# Tuning a minibinder against a DUF4143 protein

The starting design was a helical minibinder of 80 residues, and its target was a DUF4143 domain-containing protein from the Terrabacteria group.

Target: MTEGTECDNISKTLKNDQSEITRKTVSKYIGYLENAFLFYEAKRYDLKGKKYLANNSKYYLCDTSFRYAVNGTRNMDFGRVYENIVYLELRRRGYEVYVGKLYKKEVDFVAKKREAQIYIQVSDNISDEKTFEGEYSPLLAIRDAYPKMIIARTHHETYDYKGVQVVDICRWLRE

Starting design: MDELIREIFRELIRDIDNSSPDDYDFFYRKYQEVTKEIKKKFKKLIEKGGNEEDIEAVKRFFIDFNALFAVFFFLLLDKS

In silico complex, binder last:
């Protein structure tokens, strides 16, 4: 565990000032930094009521080092990895990112930027039969004209299916 | 600060075309080195009593930096 060791090293560096308050303050700020750089909170957005929800937030990793994420295992949940990568990229592009709630179903992301809004479903593989339907069905239930997108590892050019854009994740990340 | 992030993004995308998944450990070590330097600068800023704007700018840069490298590593590993 490097975090405890790093905190001790900072404390030793600051002992020249002989201040217990300074040491406590530094430890507090390092904790804030590490929390802010470990997790992002994505609040839920109720699509029916059009309101933000304070409960049941979803959390995404700030640092998605694949070697750390799969330490000790060879099996990666690529769906979760893809979802986390898309979250981080949406934030980097300047979107506010929420998890959409649609009654009993979830829309992976509701991304908002100024007056723009987009609904996004993320999957690793949609060539399988019912997986594709599971991704686009919640998007079609959203009764507005904002763009709707599925981001997945398709190995194909962007195409449209029933008004939903289907975009290859690697192509999308390069844009 | 935003301009630096854009320059890093362009260079990382170019490096993808000239790299392979075997280069993962090399790039991860470079990422760790830069992360360590950013953390050092953040600690120094707090020790000097840096203002809230400078502290927030460092936080934002580090968040964007991590996102760029997460994208880079994802694309690098996907090449195989």
């Amino acid at each position: 565990m490097t975090e405890g060791t790093e905190c001790d090293n900072i404390s030793k560096t600051l002992k020249n000032d002989q201040s217990e308050i300074t040491r406590k303050t530094v430890s507090k700020y390092i904790g804030y930094l590490e929390n802010a750089f470990l997790f992002y909170e994505a609040k839920r957005y109720d699509l029916k009521g059009k309101k933000y929800l304070a409960n049941n937030s979803k959390y995404y990793l700030c640092d998605t080092s694949f070697r750390y994420a799969v330490n000790g295992t060879r099996n990666m949940d690529f769906g979760r990895v893809y979802e986390n990568i898309v979250y981080l990229e949406l934030r980097r592009r300047g979107y506010e990112v929420y998890v959409g709630k649609l009654y009993k179903k979830e829309v992976d992301f509701v991304a908002k930027k100024r007056e723009a809004q987009i609904y996004i479903q993320v999957s690793d593989n949609i060539s399988d039969e019912k997986t594709f339907e599971g991704e686009y069905s919640p998007l079609l239930a959203i009764r507005d004209a904002y763009p709707k997108m599925i981001i997945a590892r398709t190995h194909h050019e962007t195409y449209d299916y029933k008004g939903v854009q289907v975009v290859d994740i690697c192509r999308w990340l390069r844009e | 600060m935003d301009e630096l992030i854009r320059e890093i993004f362009r260079e990382l995308i170019r490096d993808i075309d000239n790299s392979s998944p075997d280069d993962y450990d090399f790039f991860y070590r470079k990422y760790q080195e830069v992360t360590k330097e950013i953390k050092k600068k953040f600690k120094k800023l707090i020790e000097k009593g840096g203002n809230e704007e400078d502290i927030e700018a460092v936080k934002r840069f580090f968040i964007d930096f991590n996102a760029l490298f997460a994208v880079f590593f994802f694309l690098l590993l996907d090449k195989s």

The binder met the target through its second and third helices. On helix 3, Phe74 sat among the target's Phe66, Tyr82, Ile85, Ile169 and Leu173, while Asp78 formed a salt bridge with target Arg153. On helix 2, Phe42 and Ile46 rested against target Leu33 and Tyr29. All structures and binding changes here came from a computational model's assessment of predicted interfaces, and none was measured.

## L77V

Leu77, on binder helix 3, leaned on target Phe66. With valine there, predicted binding was about the same. The binder shifted and Val77 met target Val70, perhaps trading one hydrophobic contact for another. The starting design remained the running best.

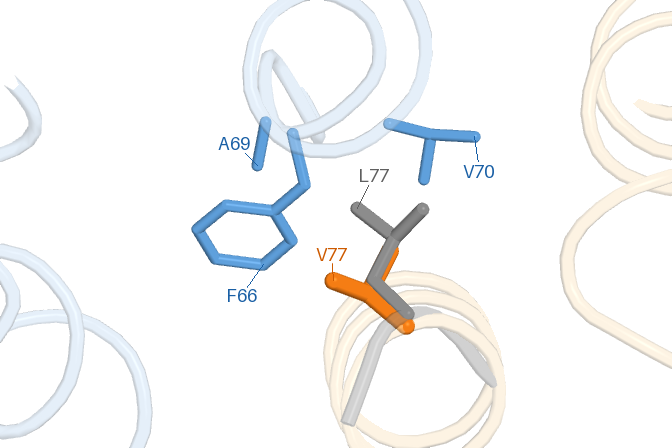
L77V near target Phe66 and Val70, with the old binder overlaid on the new pose (old side chain gray, new one orange, target residues blue). Only one of the repeated predictions is pictured each time, with dashes for its possible hydrogen bonds; the text goes by what most predictions agree on, which may be fewer bonds.

## K43L/N66W

Binder Lys43 formed a salt bridge with target Glu6 and touched Ile10 and Ile30, while binder Asn66 lay against target Cys62. The double variant was predicted to bind worse and was dropped. It could not be placed reliably, so the lost charge pair and the bulky tryptophan are both only possible causes.

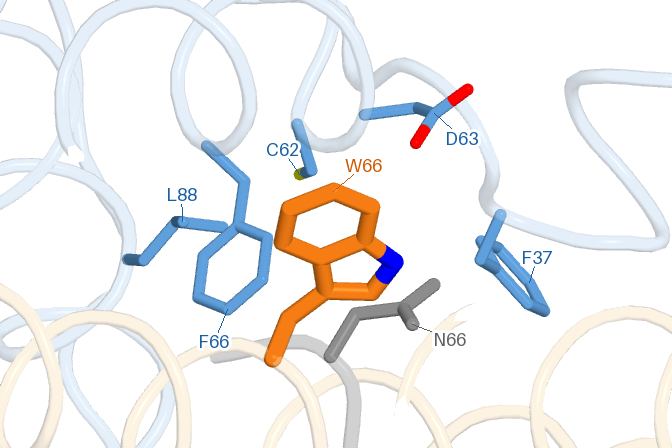
N66W near target Phe37, Cys62 and Leu88.

## E47K

Glu47, on binder helix 2, touched target Leu14. Reversing its charge left predicted affinity essentially unchanged. Lys47 lay against target Val26 instead, and binder Ala70 gained contact with target Phe66. Neither charge had a salt-bridge partner, which may explain the tolerance.

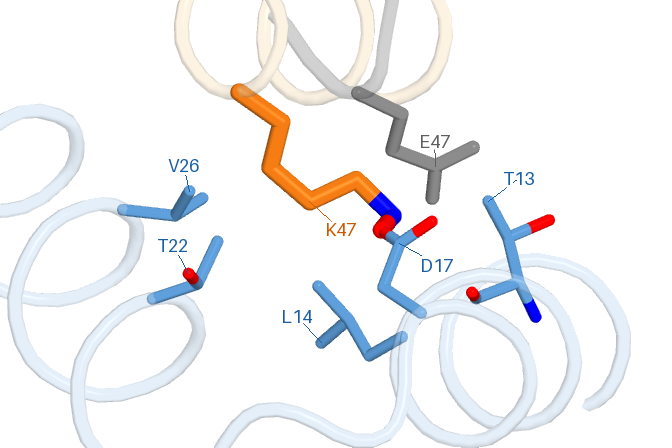
E47K near target Leu14 and Val26.

## D17W

Asp17, on binder helix 1, only grazed target Arg174. The predicted effect of tryptophan was negative. No dependable pose emerged, so contacts cannot explain the loss.

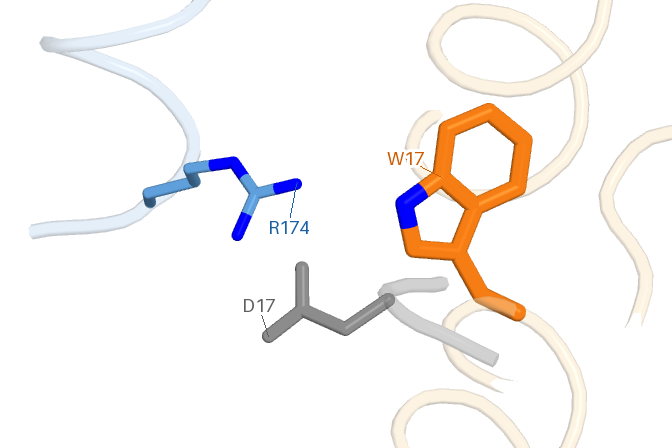
D17W beside target Arg174, with the variant overlaid on the earlier design's pose.

## K39N

Binder Lys39, on helix 2, had no consistent target partner. An asparagine here was predicted to bind about as well. Asn39 brushed target Glu34, and binder Ile46 lost contact with target Tyr29. The starting design was still the running best.

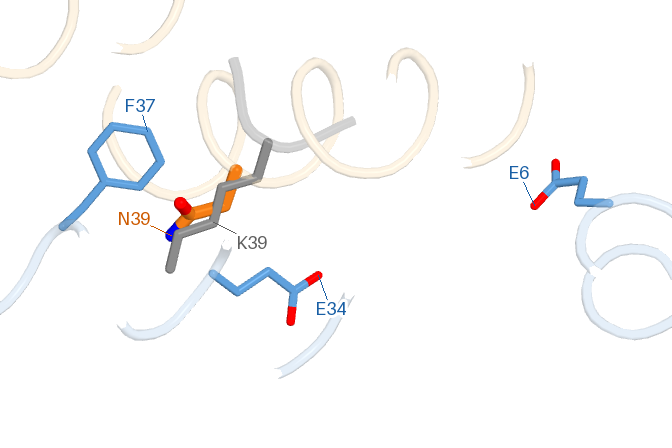
K39N near target Glu6, Glu34 and Phe37.

## F9R

Phe9, on binder helix 1, made only glancing contact with target Arg92, Leu173, Arg174 and Glu175. With arginine in its place, predicted binding was far stronger, and this variant became the running best.

Arg9 hydrogen-bonded to the backbone of target Leu173, Arg174 and Glu175, and binder Tyr31 gained contact with target Asp63. Backbone oxygens are often exposed where a helix ends, and arginine can donate hydrogen bonds to them as phenylalanine cannot. That benefit apparently outweighed sitting near the positive charge of target Arg92.

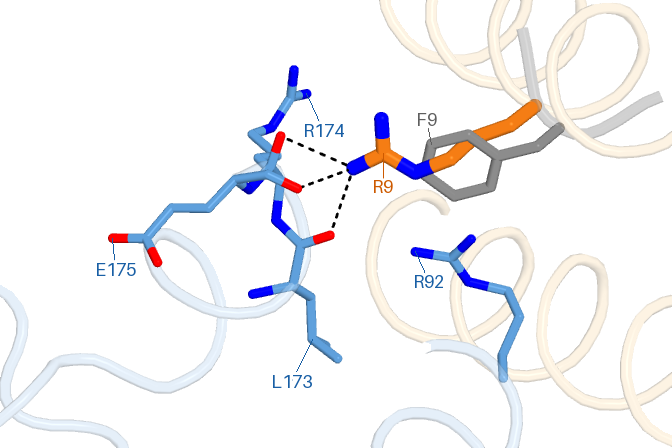
F9R beside target Arg92, Leu173, Arg174 and Glu175.

## Y24Q

In the running best, binder Tyr24 lightly touched target Ser65, Phe66 and Arg67. Predicted affinity decreased with glutamine, so tyrosine stayed. The pose moved, leaving Gln24 just within reach of target Ala69. A broad aromatic ring may help seat helix 2 even when its contacts are light.

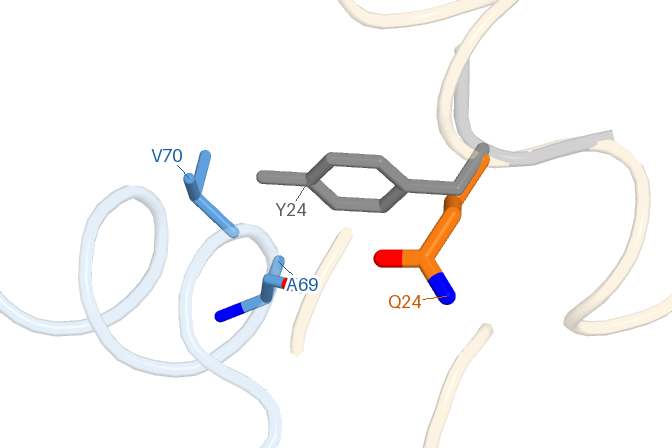
Y24Q near target Ala69 and Val70, with the old binder overlaid on the new pose.

## V71T

Val71, on binder helix 3, sat against target Glu89 and Leu173. The threonine variant was predicted to bind better, and V71T joined F9R in the running best.

Thr71 kept only the Leu173 contact as the binder repositioned. Binder Arg60 gained a hydrogen bond to the backbone of target Arg92, while binder Leu75 left target Leu173. Threonine has valine's shape but is more polar, which may suit a spot near a glutamate, though the gain could equally have come from the new pose.

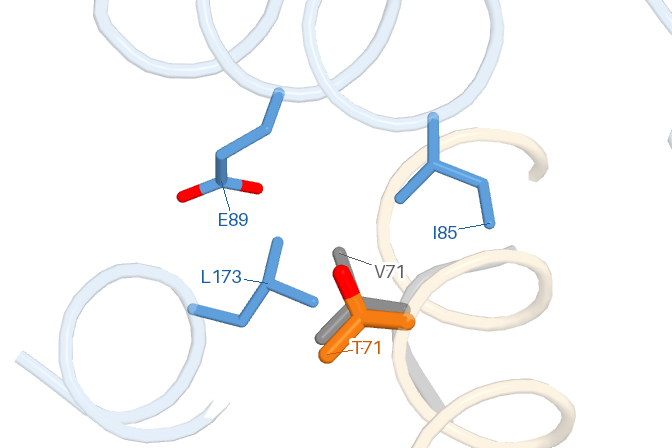
V71T near target Ile85, Glu89 and Leu173.

## R9K/I46V

Binder Arg9 held the backbone of target Leu173 through Glu175, and binder Ile46 touched target Ile30. Together, these conservative mutations made little difference to predicted binding and were not kept. In a shifted pose, Lys9 bonded only to the Glu175 backbone, and Val46 met target Tyr29. Lysine may preserve enough of arginine's role, although it was not tested alone.

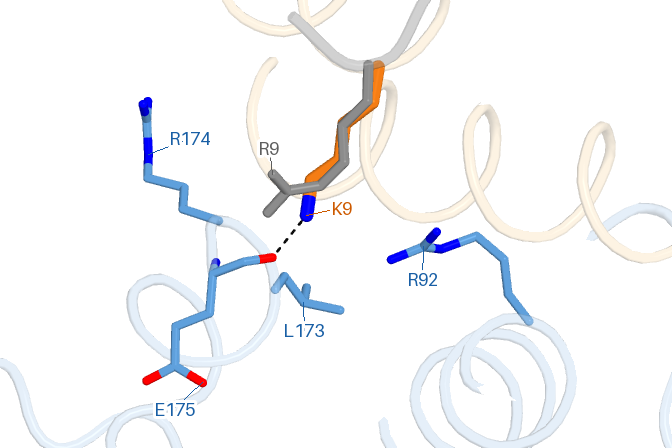
R9K beside target Arg92, Leu173, Arg174 and Glu175.

## D17Y/Y31D

By now binder Asp17 formed a salt bridge with target Arg174, and binder Tyr31 rested on target Asp63. Predicted affinity was far lower when both were replaced, and the pair was discarded.

Tyr17 found no lasting partner, and Asp31 put a negative charge beside target Asp63. The binder moved, and its Arg9 lost the bond to the target's Arg174 backbone. Repulsion between the aspartates is a plausible cause, but this variant cannot separate it from the change at position 17.

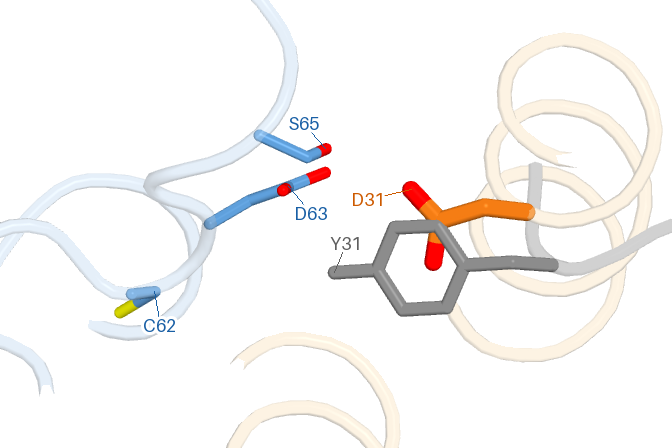
Y31D near target Cys62, Asp63 and Ser65.

## I63L/A70N

On binder helix 3, Ile63 contacted target Tyr40 and Arg91, and Ala70 touched target Thr64. Predicted affinity increased with this pair, and both mutations were carried into the running best.

Leu63 kept the same partners. Asn70 hydrogen-bonded to the backbone of target Cys62 and Thr64 and to the Thr64 side chain, while lying against Leu88. The pose also changed, bringing binder Arg60 near the like charge of target Arg91. Asparagine's amide can both donate and accept hydrogen bonds, making it a likely contributor, but neither mutation was tried alone.

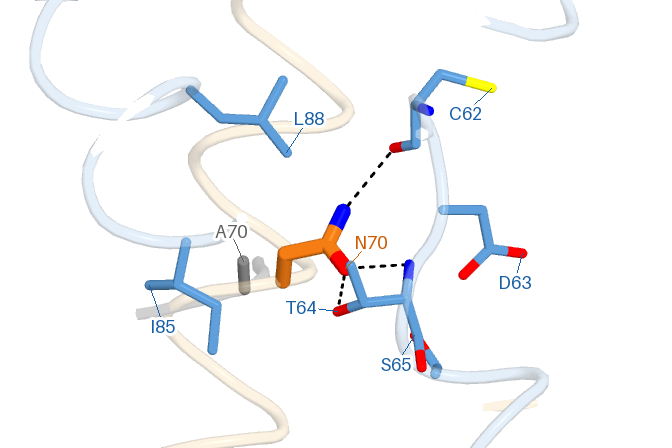
A70N among target Cys62, Thr64 and Leu88.

## Y24W

Binder Tyr24 now hydrogen-bonded to the backbone of target Ser65. The predicted effect of tryptophan was neutral, and the running best stood. Trp24 lost that bond and merely skimmed target Tyr68. Alongside the earlier glutamine result, this suggests that aromatic bulk mattered more than the hydroxyl.

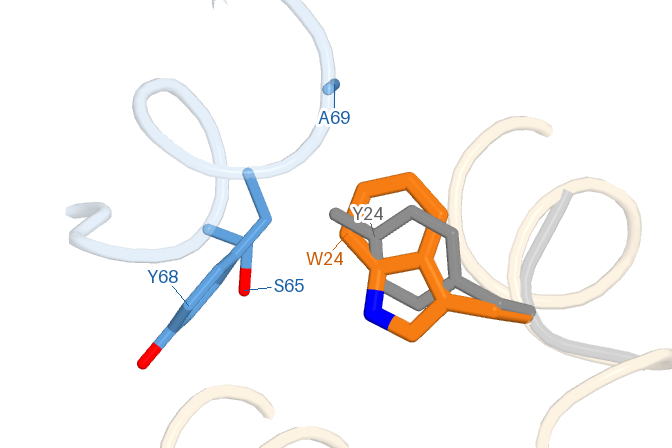
Y24W near target Ser65, Tyr68 and Ala69.

## D17I

Binder Asp17 was still paired with target Arg174. Isoleucine left predicted binding roughly level and was not adopted. Ile17 made no stable contact, but binder Tyr28 and Leu75 settled against target Asp63 and Arg174, respectively, and binder Arg60 no longer held its charge near target Arg91. These adjustments may have offset the missing salt bridge, so losing aspartate need not explain the earlier results with tryptophan and tyrosine.

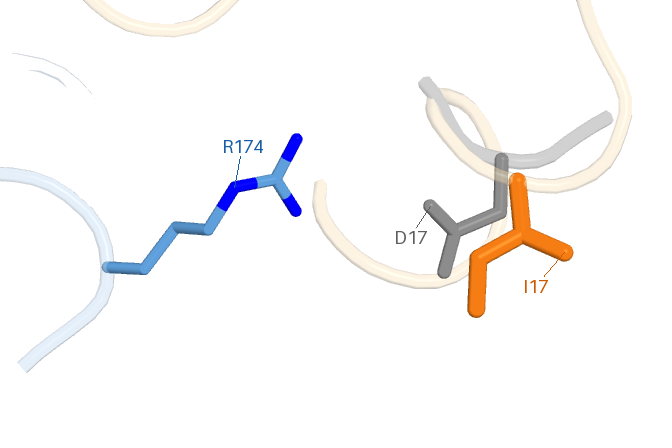
D17I beside target Arg174.

## I55L

Ile55, on binder helix 3, lay against target Tyr29. Predicted affinity hardly moved with leucine, and isoleucine stayed. Leu55 had no persistent target contact, suggesting that this one contributed little.

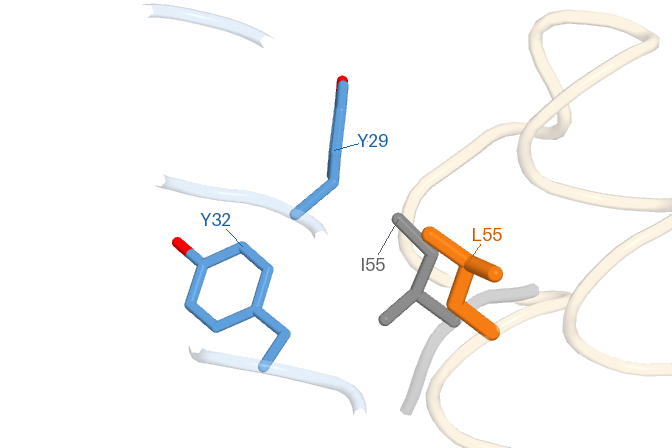
I55L near target Tyr29 and Tyr32.

## Y28F/F74L

Binder Tyr28 hydrogen-bonded to target Asp63, and binder Phe74 nestled among target Tyr82, Ile85, Ile169 and Leu173. The variant was predicted to bind much like the running best and did not replace it. Phe28 touched target Ser65, and the smaller Leu74 reached only Tyr82 and Ile85. Binder Tyr31 took up a hydrogen bond to target Asp63, possibly compensating for the one lost.

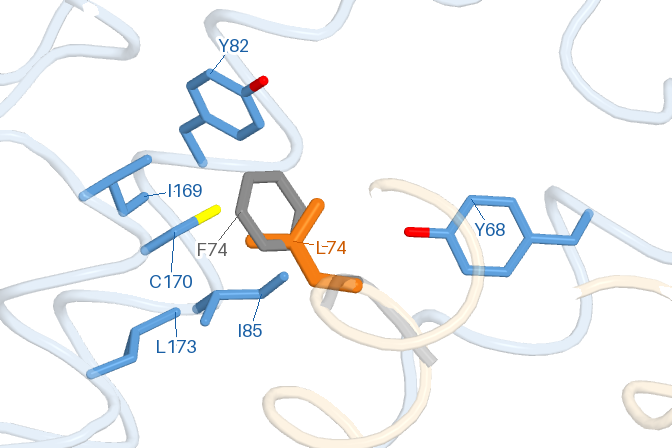
F74L among target Tyr82, Ile85, Ile169 and Leu173.

## F62A

Binder Phe62 pressed against target Phe37. Removing its ring left predicted binding about the same, and the mutation was not kept. Ala62 still touched Phe37, now joined by binder Thr35. Binder Tyr28 added contacts with target Asp63 and Ser65, and the charge of binder Arg60 was no longer close to target Arg91. Such rearrangements may have covered for the ring.

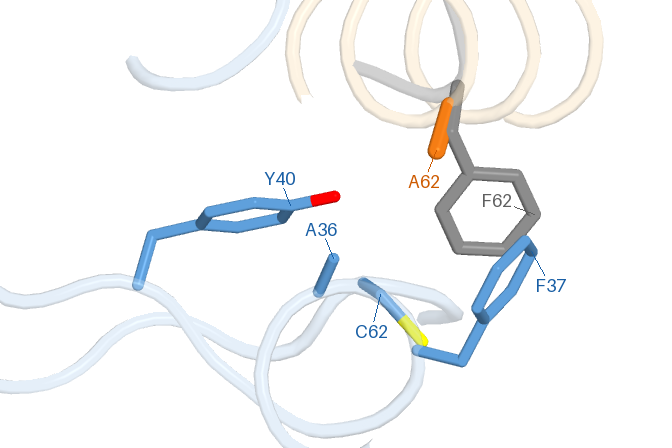
F62A near target Ala36, Phe37 and Tyr40.

## I55Y/N70Y

Binder Ile55 touched target Tyr29, while binder Asn70 hydrogen-bonded to target Cys62 and Thr64. With tyrosine at both positions, predicted binding was weaker, and the variant was set aside.

Tyr55 kept the Tyr29 contact. Tyr70 lay against target Phe66, Ile85 and Leu88 without asparagine's hydrogen bonds, and binder Tyr28 lost its bond to target Asp63. Hydrophobic contact probably could not replace this polar network, though a cost from Tyr55 cannot be excluded.

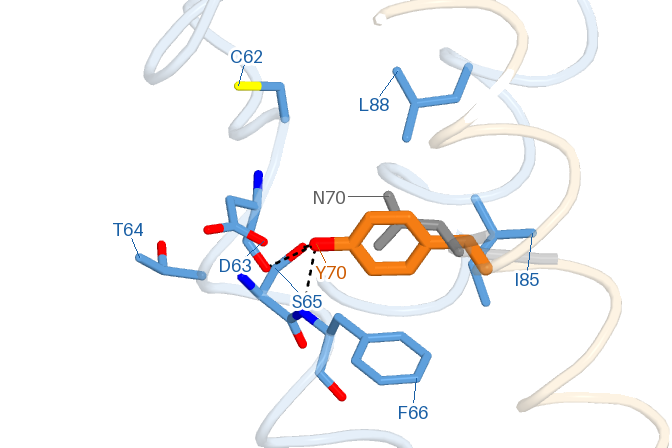
N70Y among target Cys62, Thr64, Phe66, Ile85 and Leu88.

## I13L

Ile13, on binder helix 1, had only marginal contact with target Arg174. Leucine brought no clear change in predicted affinity and was not retained. Its contact was just as faint, as might be expected of a similar side chain at the interface's edge.

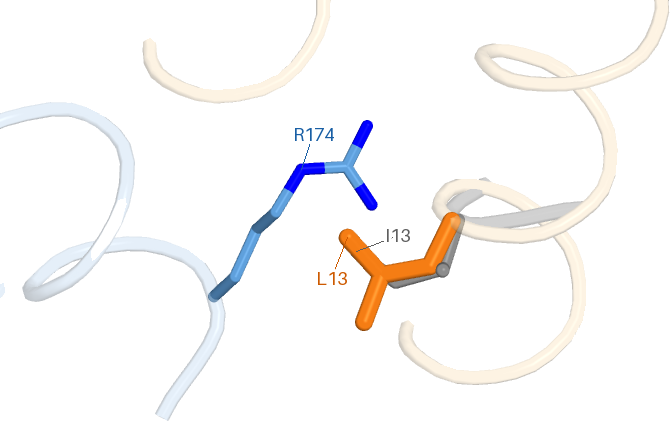
I13L beside target Arg174.

## The final design

The best design overall carried F9R/I63L/A70N/V71T. It was predicted to bind far better than the starting design, with a confidently modelled interface.

Final design: MDELIREIRRELIRDIDNSSPDDYDFFYRKYQEVTKEIKKKFKKLIEKGGNEEDIEAVKRFFLDFNALFNTFFFLLLDKS

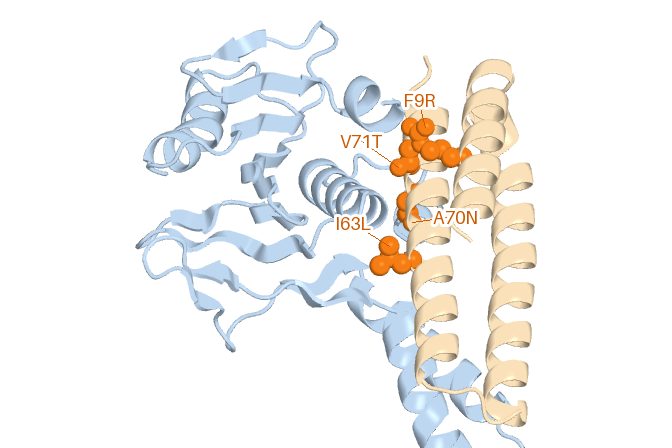
The final complex, with the target pale blue, the binder pale orange and the side chains that differ from the start as orange spheres.

## What this target wants from a binder

The predictions favor a largely hydrophobic helix 3 supported by hydrogen bonds to the target's backbone. The clearest preference is at binder position 9, for a long, positive hydrogen-bond donor such as arginine reaching target Leu173 through Glu175. They also favor threonine at 71, beside target Leu173, and the combination of leucine at 63 with asparagine at 70, whose amide meets target Cys62 and Thr64.

Binder Phe74 covers the hydrophobic patch around target Tyr82 and Ile85, and binder Asp78 pairs with target Arg153, although that salt bridge was never tested. Smaller nonpolar side chains were tolerated at binder position 62 and, alongside Y28F, at 74. Position 24 appears to prefer an aromatic ring.

The predictions argue against glutamine at binder position 24 and tryptophan at 17. With less certainty, because the mutations came in pairs, they also disfavor an acid at 31 facing target Asp63, tyrosine at 17 or 70, and the K43L/N66W combination.